Q: What is the target, and where does the binder sit?

The target sequence is: MALGTALAGELNHEAAGTRKLLSRIPEDKLDWKPHDKSMPLGRLACHVAELPQWVKLILEQDAFNMVPGAFNRLKAATTEELLQQFDERIQEAADMLSETADERFQTKWSFVKNGVAAYELPRKIAVRQMVMNHIVHHRAQLTVYLRLLNVPVPGLYGPSADEQ

The starting minibinder, 81 residues long, is: GIRTLTVTDENGNETTVEYRDRPPMGLKDVQYSAKIEDPNAGPDDLPKYAVLTVHYDDDGNVTAIEVEFFEDHWKEANIII

Backbone model:
């Protein structure tokens, strides 16, 4: 199986669970945060939903320069806006992954923050780190946010306490 | 080494952007930014930034610098681990 086909399949599978979680975000609590150093709920939800955009940035260019305006931030004030933008980004990312030859994934990609070189990675590792693992990481934080807000948490890899 | 470029926006506000005289990681185009302080900015005004795109040739010398001005909540747009 081509690497891009496998990654696209994984992304689509994980998107289904992620979508369930995003659909539960209470629209009247977007500014709530569990700690002064934590992202507010709305920011975290948008952050999870925007991560698939990294696929294009990793596959289409040799480096990404992280400066103001370089990353198209997802902004959503309603669950409907959040889900629609998430679905669009997942579709684009999955299509690009499935269309990319294995050789492209073996080449190096660079992340540059404000002129300071931070990382150089094989593109396959960049996709794993910046997209696949990153979605799961922040999505796990969302489940805790929902629990603290007394919102039922969906099962992801098995039933949750709210699905017994 | 570190070089500087002082730029002035359309409102006459200045900032100084630091950039490198040699390409980081051998890249041909690298972007650098600095916030533009506006003493007349109110609490509802978006932060403004100067963004340089520095071009390097194959020998690693700067060949051109392009400047753009950008208003955004850059801190809120940063990736958080």
């Amino acid at each position: 199986m081509a690497l891009g086909t496998a990654l696209a399949g994984e992304l689509n599978h994980e998107a289904a669970g992620t979508r369930k979680l995003l659909s539960r975000i209470p629209e009247d609590k977007l500014d709530w945060k569990p700690h002064d150093k934590s992202m507010p709920l709305g920011r975290l939800a948008c952050h999870v939903a925007e991560l698939p955009q990294w696929v294009k940035l990793i596959l289409e260019q040799d480096a990404f320069n992280m400066v103001p305006g370089a990353f198209n931030r997802l902004k959503a004030a309603t669950t409907e806006e959040l889900l629609q933008q998430f679905d669009e980004r997942i579709q684009e990312a999955a299509d690009m992954l499935s269309e990319t030859a294995d050789e492209r994934f073996q080449t190096k990609w660079s992340f540059v923050k404000n002129g300071v070189a931070a990382y150089e990675l094989p593109r396959k590792i960049a996709v794993r780190q910046m997209v696949m693992n990153h979605i799961v990481h922040h999505r796990a934080q969302l489940t805790v946010y929902l629990r603290l807000l007394n919102v039922p948490v969906p099962g992801l890899y098995g039933p949750s306490a709210d699905e017994q | 080494g570190i070089r500087t470029l002082t730029v002035t926006d359309e409102n006459g506000n200045e900032t100084t952007v630091e950039y490198r005289d040699r390409p980081p990681m051998g890249l041909k185009d690298v972007q650098y930014s600095a916030k533009i302080e506006d003493p007349n900015a109110g609490p509802d005004d978006l932060p403004k930034y100067a963004v340089l795109t520095v071009h390097y040739d194959d020998d690693g010398n700067v060949t051109a610098i392009e400047v753009e001005f950008f208003e955004d909540h850059w801190k809120e747009a940063n990736i958080i681990i």

A: The target is the bacterial damage-inducible protein DinB. The site centres on two stretches of its strands and loops, Ala63 to Gly69 and Ser110 to Ala117. All structures and outcomes here are computed predictions, not measurements. Each trial is compared with the parent, the best design up to that point.

Q: Does H73D improve recognition of the target?

A: Yes, predicted recognition improves, and the mutation is kept. The binder's loop residue His73 has no steady contact, while Asp73 grazes the target's Arg73. Attraction between opposite charges may explain the gain.

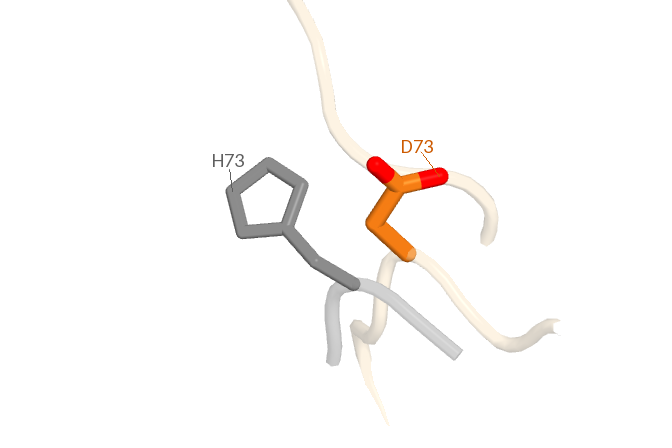
H73D is shown with the old side chain gray and the new one orange; target residues, blue in the close-ups, are too distant to appear here. Dashes in these pictures mark polar contacts in a single prediction; the text follows the consensus of the predictions, so the two can differ.

Q: How would you describe the impact of I79V on binding?

A: Negligible, the prediction says, so the parent stays. In the binder's helix, valine rests against the target's Trp54, Met66 and Phe71 just as isoleucine does. That hydrophobic patch seems to tolerate one carbon fewer.

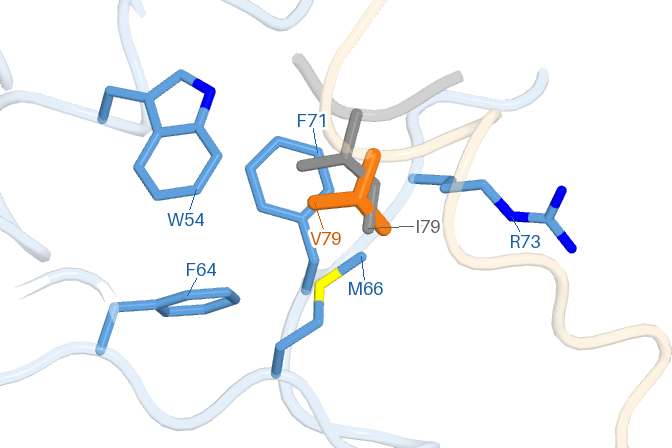
I79V is shown with target residues Trp54, Phe64, Met66, Phe71 and Arg73.

Q: After Y32L, does the binder attach better?

A: No, it is predicted to attach about as before, and Tyr32 stays. Either side chain on this binder strand lies against the target's Asn114 and Gly115, so the ring appears dispensable. New contacts elsewhere, including a backbone hydrogen bond between binder Gln31 and target Gly115, bring no net gain.

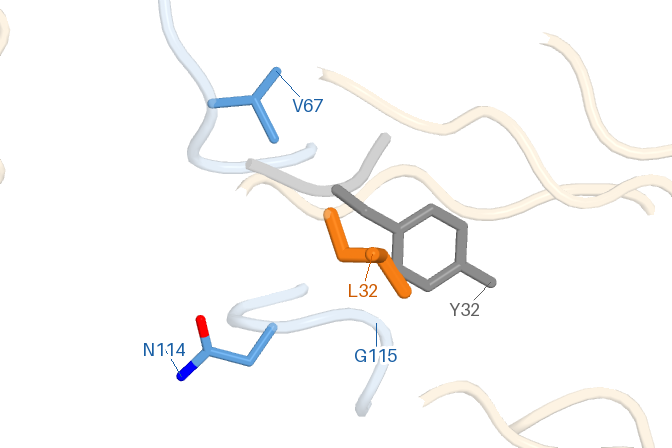
Y32L is shown with target residues Val67, Asn114 and Gly115.

Q: Does Y49R strengthen the binder's hold?

A: No, predicted binding gets far weaker, and the mutation is dropped. The binder's strand residue Tyr49 lies against target Pro68, a common pairing of rings. With arginine, the binder cannot be placed reliably, so losing that pairing is only a possible cause.

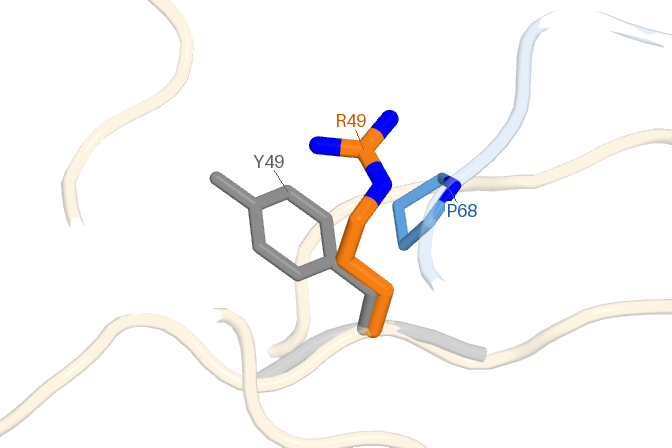
Y49R is shown near target Pro68, with the variant laid onto the parent's pose.

Q: Explain how M25E changes binding.

A: It boosts predicted binding and is carried forward. The binder's loop residue Met25 touches target Val112 and Ala117, whereas Glu25 just brushes target Lys108, whose charge may suit it. Shifts elsewhere could also help: binder Arg20 now hydrogen-bonds to the backbone of target Asn114 and meets Gly115, and binder Ile81 reaches target Phe111.

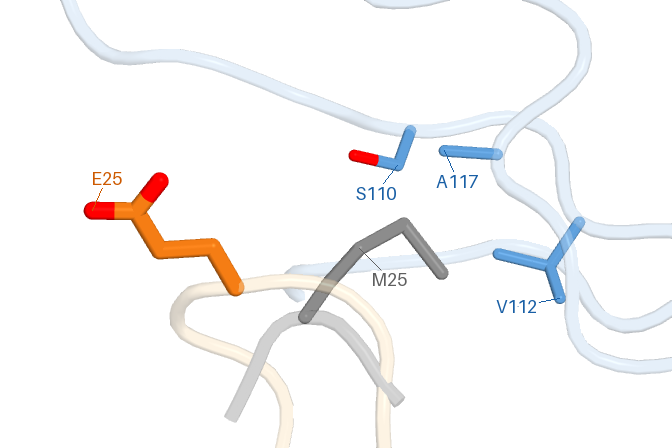
M25E is shown with target residues Ser110, Val112 and Ala117.

Q: If F70V, N78D and I81Q are made together, does binding suffer?

A: No, modelled binding improves, and all three join the parent. Binder position 70, in a strand, trades contact with target Gly69 for Pro68. In the binder's helix, Asn78 has no steady partner, but Asp78 forms a salt bridge with target Arg73. At the binder's tip, Ile81 touches target Phe111 and Met130, while Gln81 instead hydrogen-bonds through its backbone to target His138, and binder Ile80 takes over at Phe111. No single mutation can be given the credit.

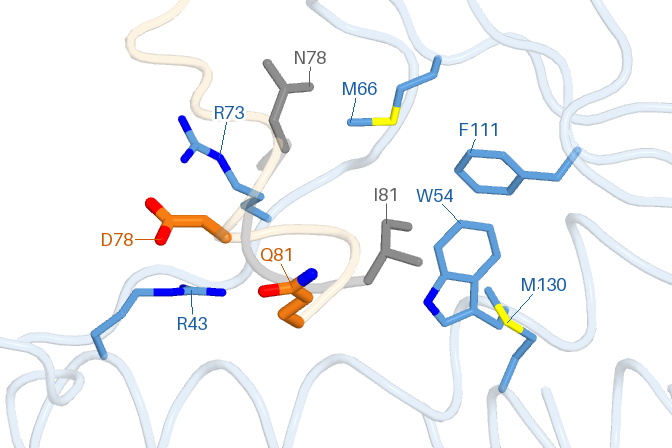
I81Q and N78D are shown with target residues including Arg43, Arg73, Phe111 and Met130.

Q: Does L27Y improve recognition?

A: No, predicted recognition worsens, so Leu27 stays. Tyrosine in this binder loop keeps leucine's contact with target Ala63, adds Val112 and hydrogen-bonds to Ser110. However, binder Arg20 moves its hydrogen bond from target Asn114 to Gly115, and binder Asp73 loses the salt bridge it makes with target Arg73 in the parent. Accommodating the larger ring may cost more than it gains.

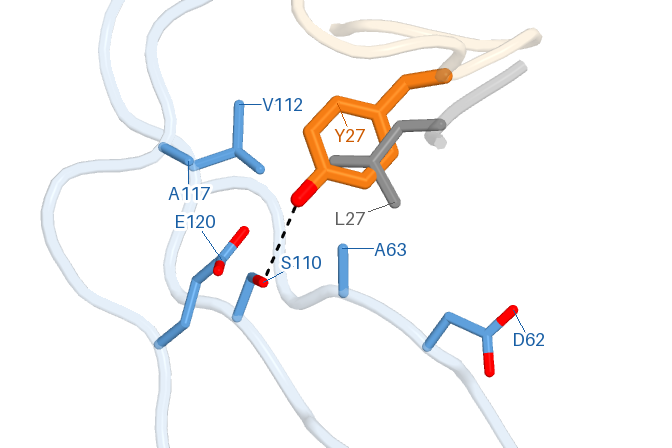
L27Y is shown with target residues including Asp62, Ala63, Ser110 and Val112.

Q: What is the impact of W74I?

A: Strongly negative in the prediction, so it is dropped. The binder's loop residue Trp74 lies across target Met66, Val67 and Pro68. Isoleucine reaches the same residues, but a branched chain probably covers them less well than a flat ring. The binder also loses Arg20's hydrogen bond to target Asn114, and its Glu25 comes close to the like-charged target Glu120.

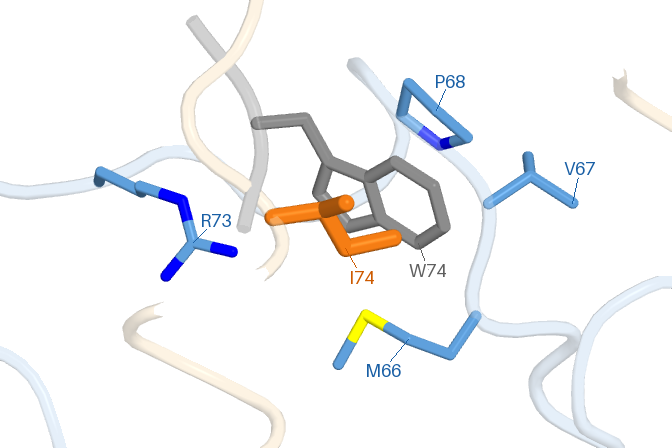
W74I is shown with target residues Met66, Val67, Pro68 and Arg73.

Q: With Y49E, does the binder attach better than before?

A: No, it is predicted to attach less well, and Tyr49 stays. Binder Glu49 still touches target Pro68. Since both a positive and a negative replacement fare worse, the proline seems to prefer an uncharged aromatic neighbour.

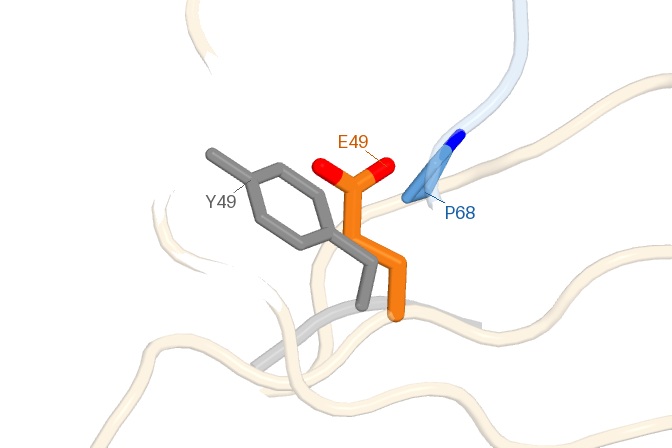
Y49E is shown with target Pro68.

Q: Does W74L strengthen the hold on the target?

A: No, computed binding gets far weaker, and the parent stands. Binder Leu74 keeps target Met66 and reaches Arg73, but leaves Val67 and Pro68. Binder Arg20 and Pro24 lose contacts with the target's Asn114–Gly115 loop, although binder Ser33 gains hydrogen bonds there. Hydrophobicity alone appears insufficient at position 74.

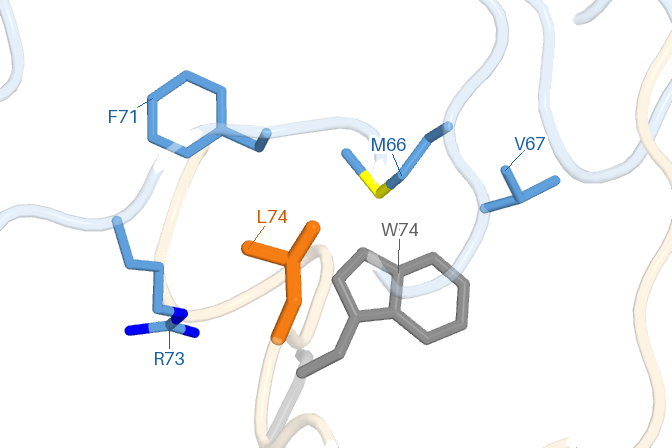
W74L is shown with target Met66, Val67, Phe71 and Arg73, with the parent laid onto the new pose.

Q: Briefly, how does K75D change binding?

A: It boosts predicted binding and is kept. In this binder loop, both lysine and aspartate only skim target Arg73, so contacts alone do not explain the gain. Reversing the charge plausibly turns repulsion into attraction.

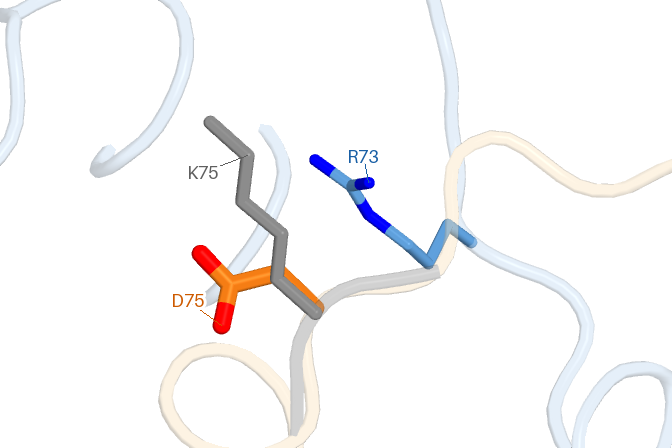
K75D is shown with target Arg73.

Q: If W74F is made, does binding suffer?

A: No, predicted binding improves, and Phe74 enters the parent. It keeps tryptophan's contacts with target Met66, Val67 and Pro68, while binder Asp78 gains a salt bridge with target Arg43. Set beside isoleucine and leucine, this suggests that an aromatic face matters and that the smaller ring fits better.

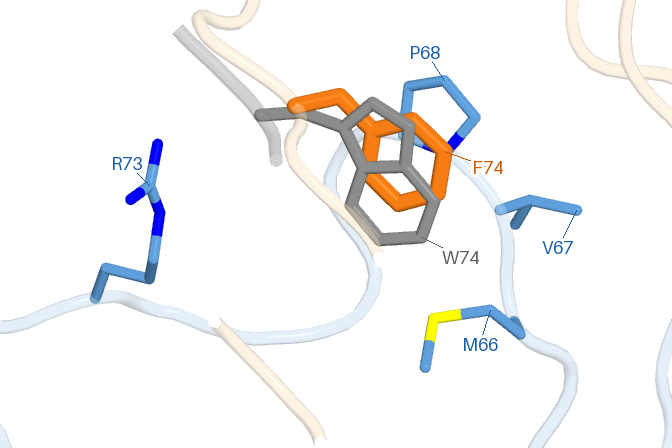
W74F is shown with target residues Met66, Val67, Pro68 and Arg73.

Q: Does S33A improve recognition?

A: No, predicted recognition is essentially unaffected, so Ser33 stays. Both residues on this binder strand sit against target Val67 and Pro68, suggesting that the hydroxyl adds little.

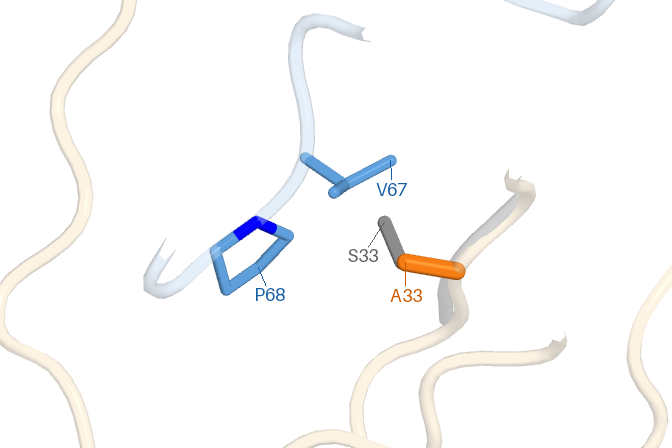
S33A is shown with target residues Val67 and Pro68.

Q: How would you describe the impact of D72E?

A: Negligible, as modelled, and Asp72 stays. Either acid in this binder loop hydrogen-bonds to the backbone of target Gly69. The longer Glu72 also reaches target Pro68, as does binder Val51, but binder Asp73 loses its salt bridge with target Arg73. These changes may cancel out.

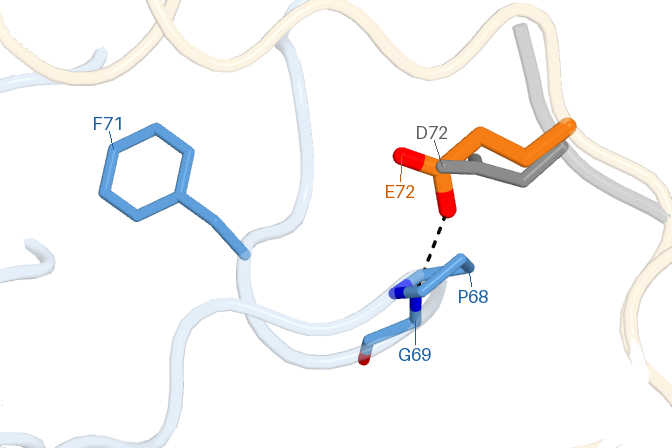
D72E is shown with target residues Pro68, Gly69 and Phe71.

Q: After R20V, V30H and Q31N together, does the binder attach better?

A: No, it is predicted to attach far less well, and all three strand mutations are dropped. Binder Val20 loses arginine's hydrogen bond to target Asn114 and scarcely reaches Gly115. Binder His30 sits against target Val112 and Gly115, which valine only grazes, and binder Asn31 keeps glutamine's contacts with target Asn65 and Val67. Losing Arg20 is a plausible cause, but the trial does not isolate it.

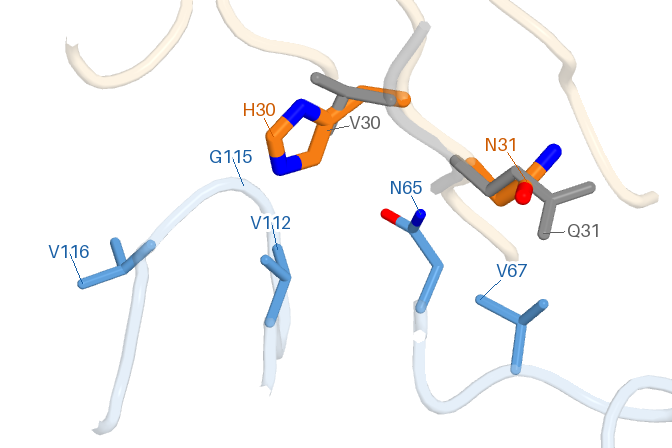
Q31N and V30H are shown with target residues Asn65, Val67, Val112, Gly115 and Val116.

Q: Which design is best overall?

A: The one carrying M25E, F70V, H73D, W74F, K75D, N78D and I81Q. It is predicted to bind far better than the start, with a confidently modelled interface.

Its sequence is: GIRTLTVTDENGNETTVEYRDRPPEGLKDVQYSAKIEDPNAGPDDLPKYAVLTVHYDDDGNVTAIEVEFVEDDFDEADIIQ

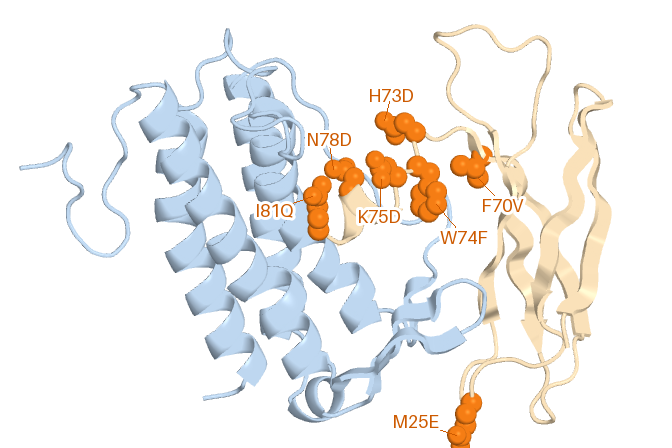
The final complex is shown with the target pale blue, the binder pale orange and side chains that differ from the start as orange spheres.

Q: What does this target want from a binder?

A: The predictions favor aromatic cover for the target's Met66 to Pro68, supplied by binder Phe74 and Tyr49. They also favor acids at binder positions 73, 75 and possibly 78, near the target's Arg43, Arg73 and Lys75, and glutamate over methionine at binder position 25. Binder Arg20 and Gln31 hydrogen-bond to target Asn114 and Asn65 respectively, and look worth keeping. Binder positions 32, 33, 72 and 79 tolerate the replacements tried.

In the binder, the predictions argue against branched aliphatic residues at 74, charge at 49, tyrosine at 27, and the combination of R20V, V30H and Q31N.